# Substitutions in a minibinder against a RelE/ParE family toxin

The target is a type II toxin-antitoxin system RelE/ParE family toxin from Moorena.

Target sequence: MNNSIEVVFDPRAEEDLDAAAQWYAKQSSEAALGFLKEITTVVERISQYPEAYTVVKSQVRRAPTRRFPFYVYYRFDGDRVTVFAVLHIRRAPDAWQMR

Starting binder: QKKRSGKLNASKAEIIKLIKKGREAVEKDDVEAAKASLEILDRIELSQATGTIRVSYVHVFLALGKYLEGKGIDVSASPFLQSLRKQ

The predicted pose of the binder on its target:
């Protein structure tokens, strides 16, 4: 079954994810769980449709979360997706480029 | 192997292995393994887990839930899956 592409998180994206989840956990455990579920859902869609989301530049794409104000930034090399940033939509538009 | 609130402590490697077994059960259409995986995963303590392990943990619950319900199996006994579905 080749219907889903392997998705890996680089260390900076893992840090982004941890920081955002911790921030929501300070609000409530429900918010943290909702955030994690939303990220999981977006990652699953990227895994199934790695080329469906907006190209930002070159091989860099971003997928929005619907219920939380985040973008999931990733690269797709044809075999594997690498998530390299999970950033609030109000962050500077070029913040992902430092990755 | 410490317990807290009826949960089992597991190492990062053990958690990753259990998640992989859950995914494999769905992929292999192994209903009994999928049921067992859901029960075991509900008992895991995630207090020390990284964000990527937590995402993978959420993912496998959603996959197991969808799979087992597609087989006509009641999954309402999974407290974590029910919490996820409220979100």
């Amino acid at each position: 079954m080749n219907n889903s592409i392997e998705v890996v998180f680089d260390p900076r994206a893992e840090e982004d994810l941890d920081a955002a989840a911790q921030w929501y956990a300070k609000q409530s455990s429900e918010a943290a769980l909702g955030f994690l579920k939303e990220i999981t859902t977006v990652v699953e869609r990227i895994s199934q449709y790695p080329e469906a989301y907006t190209v930002v530049k070159s091989q860099v794409r971003r997928a929005p979360t619907r219920r939380f104000p985040f973008y999931v930034y990733y690269r797709f090399d044809g075999d594997r997706v690498t998530v390299f940033a999970v950033l609030h939509i109000r962050r500077a538009p070029d913040a992902w480029q430092m990755r | 192997q410490k317990k807290r609130s009826g949960k089992l402590n597991a190492s990062k490697a053990e958690i990753i292995k259990l998640i992989k077994k859950g995914r494999e059960a769905v992929e292999k259409d192994d209903v009994e393994a999928a049921k067992a995986s859901l029960e075991i995963l509900d008992r895991i303590e995630l207090s020390q887990a990284t964000g990527t392990i937590r995402v993978s943990y959420v993912h496998v619950f959603l996959a197991l839930g969808k799979y087992l319900e597609g087989k006509g199996i009641d999954v309402s006994a999974s407290p974590f899956l029910q919490s996820l579905r409220k979100q």

All structures and effects on binding described here are computed predictions, not measurements.

## 1. Thr52Arg + Leu84Pro

This mutant is predicted to destabilize the complex severely relative to the starting design, the first reference. Binder Thr52, in helix 3, rests against target Phe9 and hydrogen-bonds to Glu14, while Leu84, in helix 4, meets target Leu33 and Lys37. The mutant cannot be placed reliably; arginine may be too bulky, and proline may disrupt helix 4.

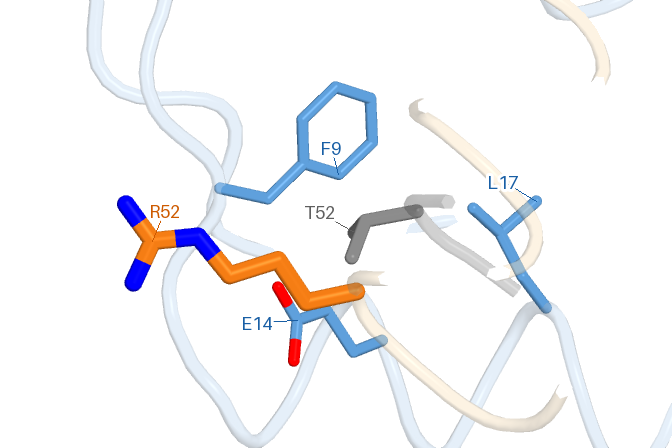
Thr52Arg beside target Phe9, Glu14 and Leu17, with the old side chain gray, the new one orange and target residues blue. The close-ups each come from a single predicted structure, whose polar contacts are dashed; some don't hold up in repeat predictions, and the text doesn't count them.

## 2. Thr52Ser + His59Ser

The pair is computed to be favorable and becomes the reference. Ser52 keeps its contact with target Phe9 and its hydrogen bond to Glu14, adding a backbone bond to that glutamate. Ser59, further along helix 3, gives up histidine's packing against target Thr40 but still hydrogen-bonds to Glu44. Small hydroxyl side chains may let the helix seat better, though either substitution could be responsible.

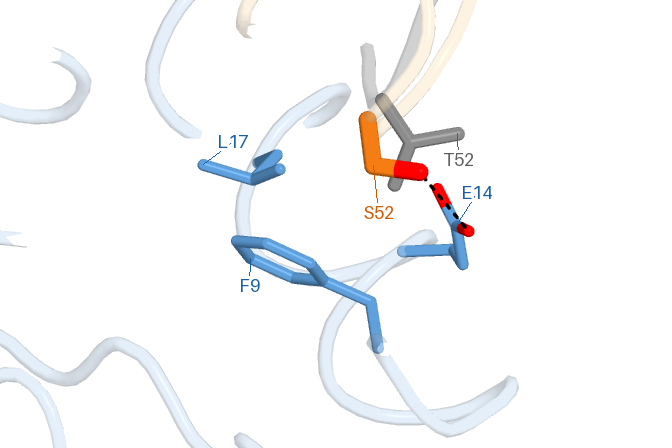
Thr52Ser near target Phe9, Glu14 and Leu17.

## 3. Ser52Trp + Ser59Val

These substitutions are predicted to be highly damaging, leaving no dependable binding geometry. Both remove a hydroxyl that bonds to a target glutamate, and tryptophan probably also crowds the space beside target Phe9.

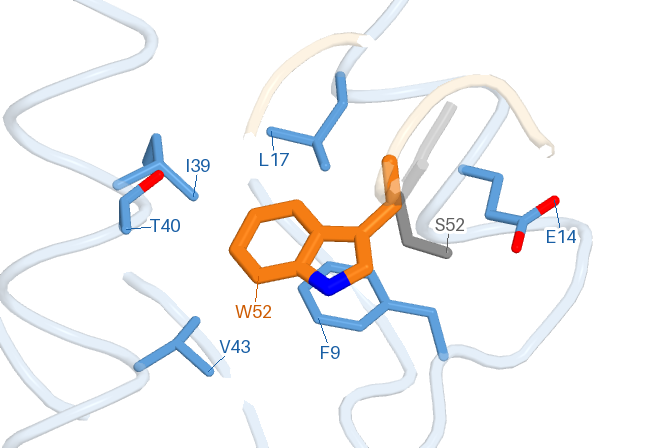
Ser52Trp among target Phe9, Glu14, Leu17, Ile39, Thr40 and Val43.

## 4. Ser52Arg + Ser83Leu

The computed effect is strongly unfavorable. Arg52 lies against target Glu14 and keeps the backbone bond, but forms no salt bridge and loses both the side-chain hydrogen bond and the Phe9 contact. Binder position 83, in helix 4, only grazes target Leu33 before and after, so position 52 is the likelier cause.

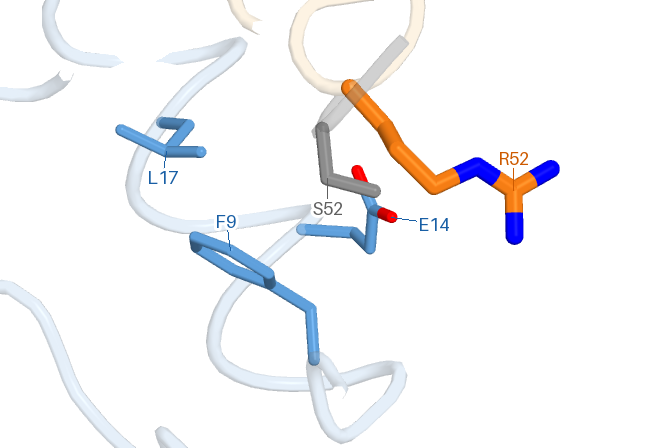
Ser52Arg with target Phe9, Glu14 and Leu17.

## 5. Ser52Asp + Phe80Tyr

This combination is predicted to destabilize the complex greatly. Asp52 still touches target Phe9, but replaces the hydrogen bonds to Glu14 with a presumably repulsive approach of like charges. In helix 4, Tyr80 loses phenylalanine's packing on target Leu33. Gains elsewhere, including a salt bridge from binder Arg54 to target Asp18, apparently cannot compensate.

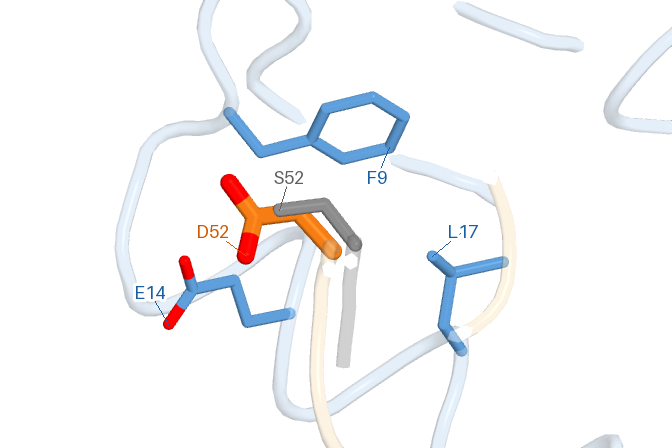
Ser52Asp next to target Phe9, Glu14 and Leu17.

## 6. Leu46Phe + Gln87Trp

The mutant is computed to be very unfavorable. Phe46, in a binder loop, newly reaches target Leu36. At the C-terminus, Trp87 gives up glutamine's contact with target Leu33 but adds Ala31, Phe68 and a hydrogen bond to the Glu30 backbone. These broader contacts do not explain the result.

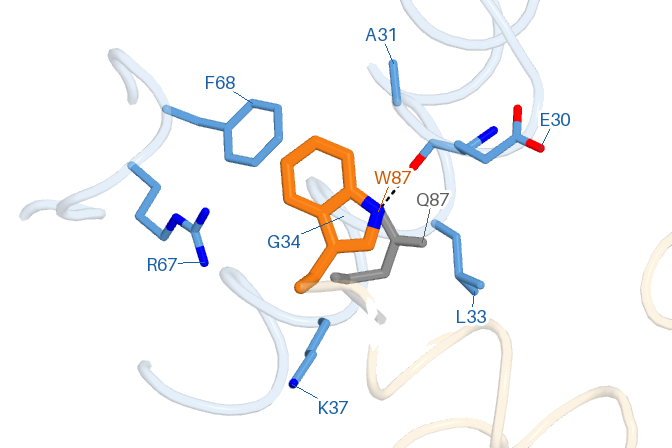
Gln87Trp near target Glu30, Ala31, Leu33, Gly34, Lys37, Arg67 and Phe68.

## 7. Ser52Thr + Ser59Leu

A large destabilization of the complex is predicted, and the binder's placement becomes uncertain. Because the starting design accommodates Thr52, suspicion falls on Leu59, which cannot replace serine's hydrogen bond to target Glu44.

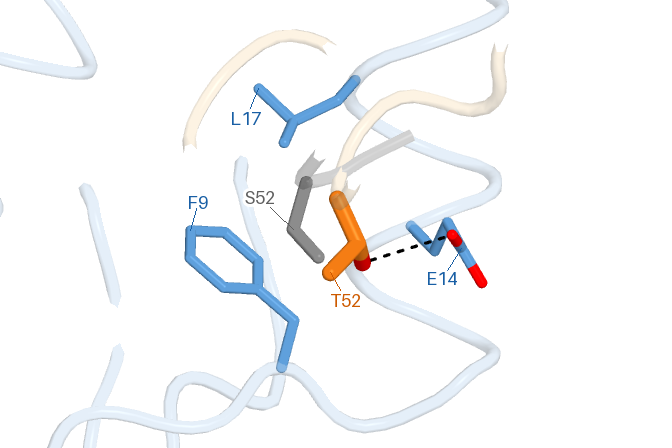
Ser52Thr beside target Phe9, Glu14 and Leu17.

## 8. Gly51Phe + Leu84Phe

Together these are predicted to be severely damaging. Phe51, in helix 3, exchanges glycine's backbone hydrogen bond with target Asp18 for one with Glu14, and packs against Leu17, Ala21, Phe35, Leu36 and Ile39. Phe84 touches target Leu33 and Lys37 but loses the backbone bond to Lys37, while binder Gln87 leaves target Leu33 and Gly34. The rigid rings may gain packing at the cost of displacing the binder's C-terminal end.

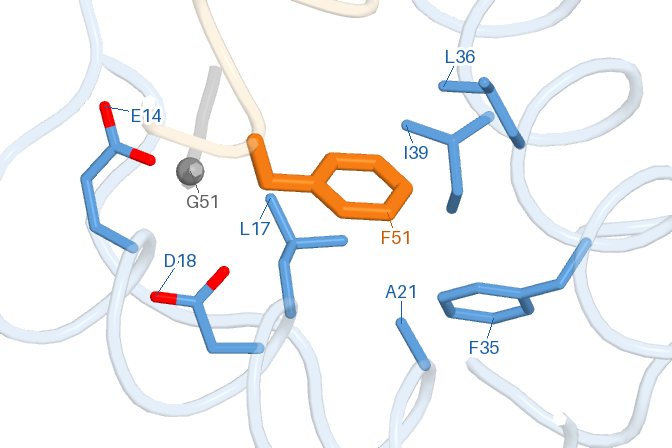
Gly51Phe among target Glu14, Leu17, Asp18, Ala21, Phe35, Leu36 and Ile39.

## 9. Phe80Leu + Leu84Ile

This mutant is computed to be unfavorable. Ile84 preserves leucine's interactions with target Leu33 and Lys37 and adds packing on the lysine, but Leu80 no longer holds Leu33. That loss may be the cause, although β-branched isoleucine also suits a helix less well.

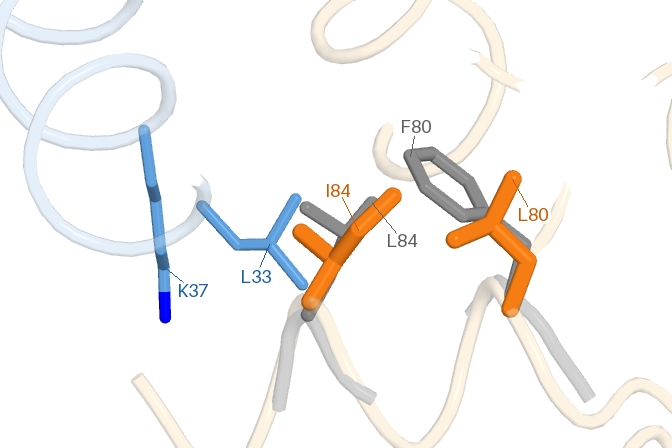
Phe80Leu and Leu84Ile facing target Leu33 and Lys37.

## 10. Val55Asn + Ser59Leu

The prediction is strongly unfavorable, with no well-defined complex. Asn55 puts a polar amide where valine packs against target Thr40, and Leu59 again removes the hydrogen-bond partner of target Glu44. Either mismatch could unseat helix 3.

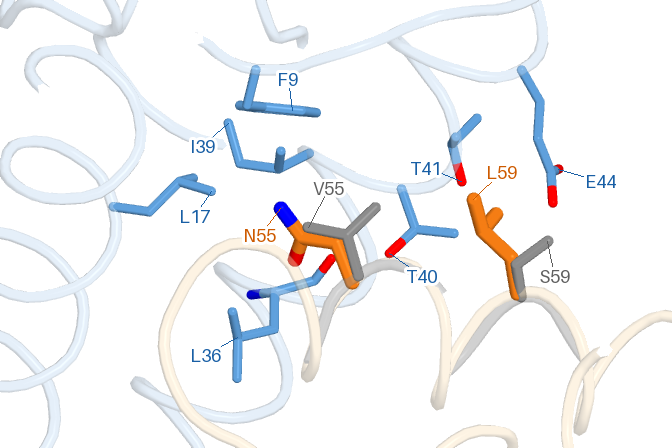
Val55Asn and Ser59Leu, laid onto the reference pose, near target Leu36, Ile39, Thr40 and Glu44.

## 11. Gly51Met + Arg85Asn

These substitutions are predicted to stabilize the complex, and the mutant becomes the reference. Like Phe51, Met51 moves its backbone hydrogen bond from target Asp18 to Glu14, but it packs on a smaller patch: Leu17, Asp18 and Ala21. Its flexible chain plausibly fills space that glycine leaves empty. Binder position 85 only brushes target Lys37 with either residue, suggesting, without proving, that methionine matters more.

Elsewhere, binder Val58 gains target Leu36, Leu84 packs on target Lys37, and Gln87 bonds to the target Gly34 backbone. Binder Val55 loses its backbone bond to target Thr40.

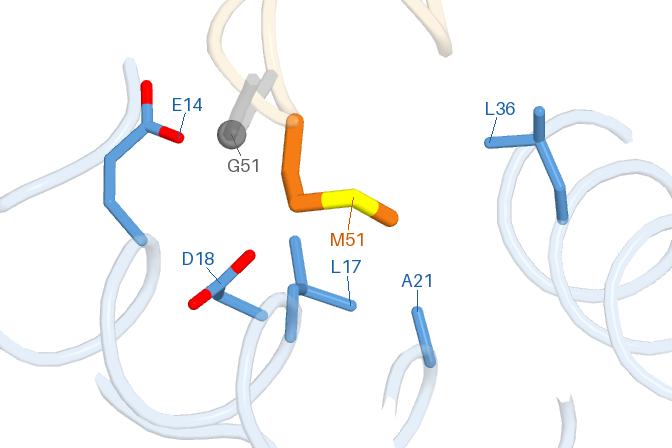
Gly51Met with target Glu14, Leu17, Asp18, Ala21 and Leu36.

## 12. Leu18His + Val55Ile

The pair is predicted to be tolerated, with no clear gain, so the reference stands. Binder position 18, in helix 1, has no lasting target contact. Ile55 extends valine's packing from target Thr40 to Phe9 and Ile39, suggesting room for a slightly larger hydrophobic group.

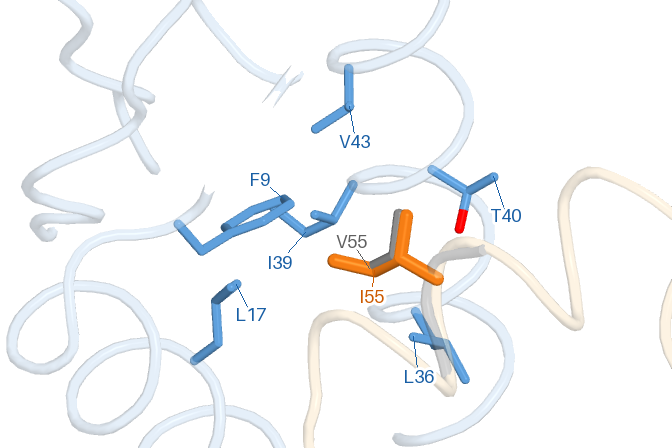
Val55Ile among target Phe9, Leu17, Leu36, Ile39, Thr40 and Val43.

## 13. Val58Ala + Ser59Lys

This mutant is predicted to be very damaging and yields no trustworthy pose. Alanine shortens a helix 3 side chain that covers target Leu36 and Thr40. Lys59 could in principle pair with target Glu44, but may be too long to reproduce serine's close hydrogen bond.

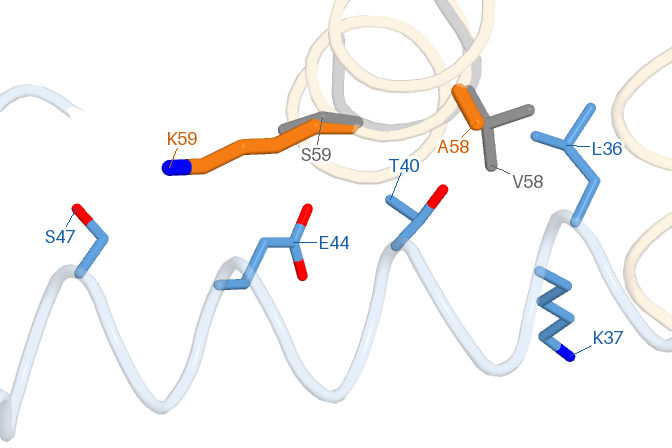
Val58Ala and Ser59Lys, laid onto the reference pose, near target Leu36, Lys37, Thr40, Glu44 and Ser47.

## 14. Thr50Arg + Val58Leu

The complex is predicted to be greatly destabilized. Arg50, in the loop before helix 3, turns a glancing contact with target Glu14 into a salt bridge, and Leu58 adds target Lys37 to Leu36 and Thr40. Both look like gains, so the contacts leave this outcome unexplained.

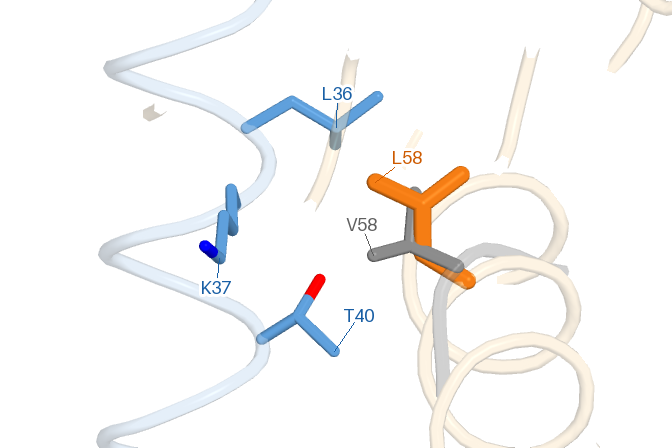
Val58Leu against target Leu36, Lys37 and Thr40.

## 15. Ala10Leu + Val55Ile

The computed effect is essentially neutral, and neither substitution is kept. Binder loop position 10 stays clear of the interface, while Ile55 again reaches target Phe9, Ile39 and Thr40. The repeat supports isoleucine and valine being roughly interchangeable here.

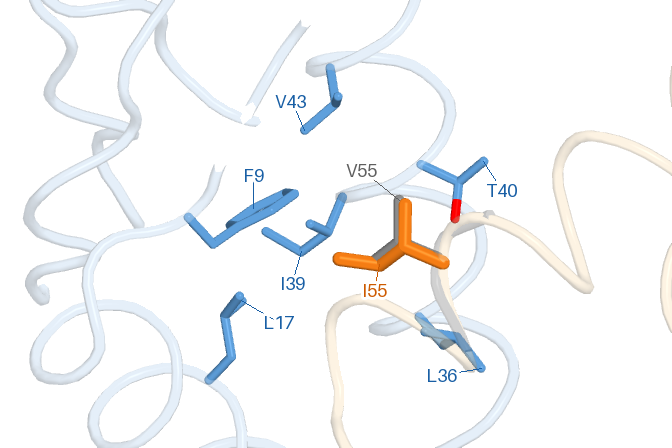
Val55Ile near target Phe9, Ile39 and Thr40.

## 16. Glu27Gln + Leu84Met

These substitutions are computed to be unfavorable. Binder position 27, in helix 1, makes no persistent target contact. Met84 retains target Leu33 and the backbone bond to Lys37, but loses leucine's packing against that lysine, the most apparent explanation.

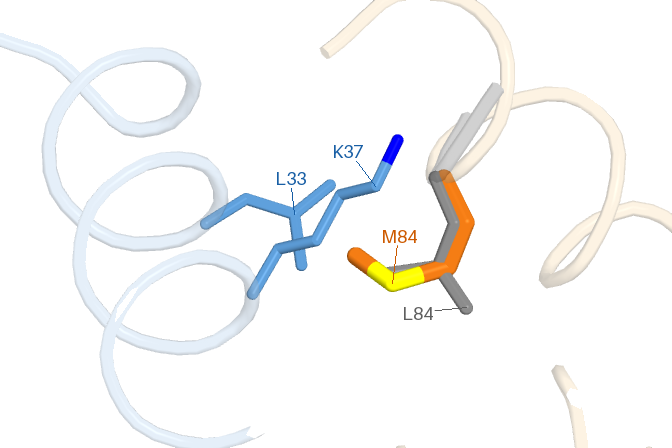
Leu84Met beside target Leu33 and Lys37.

## 17. Ser5Lys + Val75Thr

This mutant is predicted to be tolerated without improving on the reference, which is retained. Both positions lie in binder loops that do not engage the target. Binder Gln87 loses a backbone hydrogen bond to target Arg67 at no evident cost.

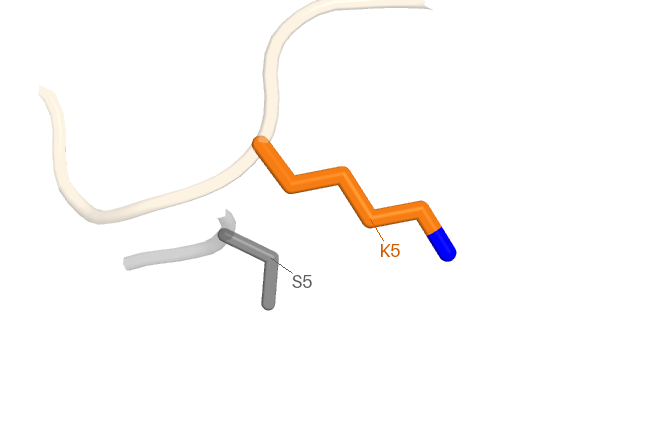
Ser5Lys, with no target residue close enough to be drawn.

## The resulting design and its interface

The best design is mutant 11, carrying Gly51Met + Thr52Ser + His59Ser + Arg85Asn. It is predicted to form a more stable complex than the starting design, with a confidently modelled interface.

Final binder: QKKRSGKLNASKAEIIKLIKKGREAVEKDDVEAAKASLEILDRIELSQATMSIRVSYVSVFLALGKYLEGKGIDVSASPFLQSLNKQ

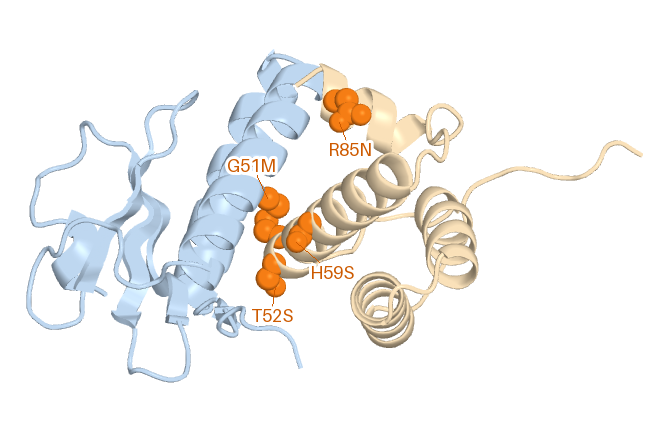
The final complex, with the target pale blue, the binder pale orange and side chains that differ from the start as orange spheres.

The predictions favor an interface carried by binder helix 3, with small hydroxyl side chains facing the target's glutamates: Ser52 at Glu14, beside Phe9, and Ser59 at Glu44. Nonpolar side chains of moderate size supply the packing: Met51 against target Leu17 and Ala21, valine or isoleucine at 55 against Thr40, and Val58 against Leu36 and Thr40. Binder Arg54 also rests on target Leu36. A second patch uses binder Phe80, Leu84 and Gln87 to cover target Leu33, Gly34 and Lys37.

Because substitutions come in pairs, individual attributions remain inferences. The predictions nevertheless argue against bulky or charged residues at binder position 52, aliphatic residues or lysine at 59, a polar amide at 55, large rings at 51 or 87, and replacing Val58, Phe80 or Leu84. They favor side chains that fit closely while preserving the hydrogen bonds to the target's glutamates over those that simply touch more surface.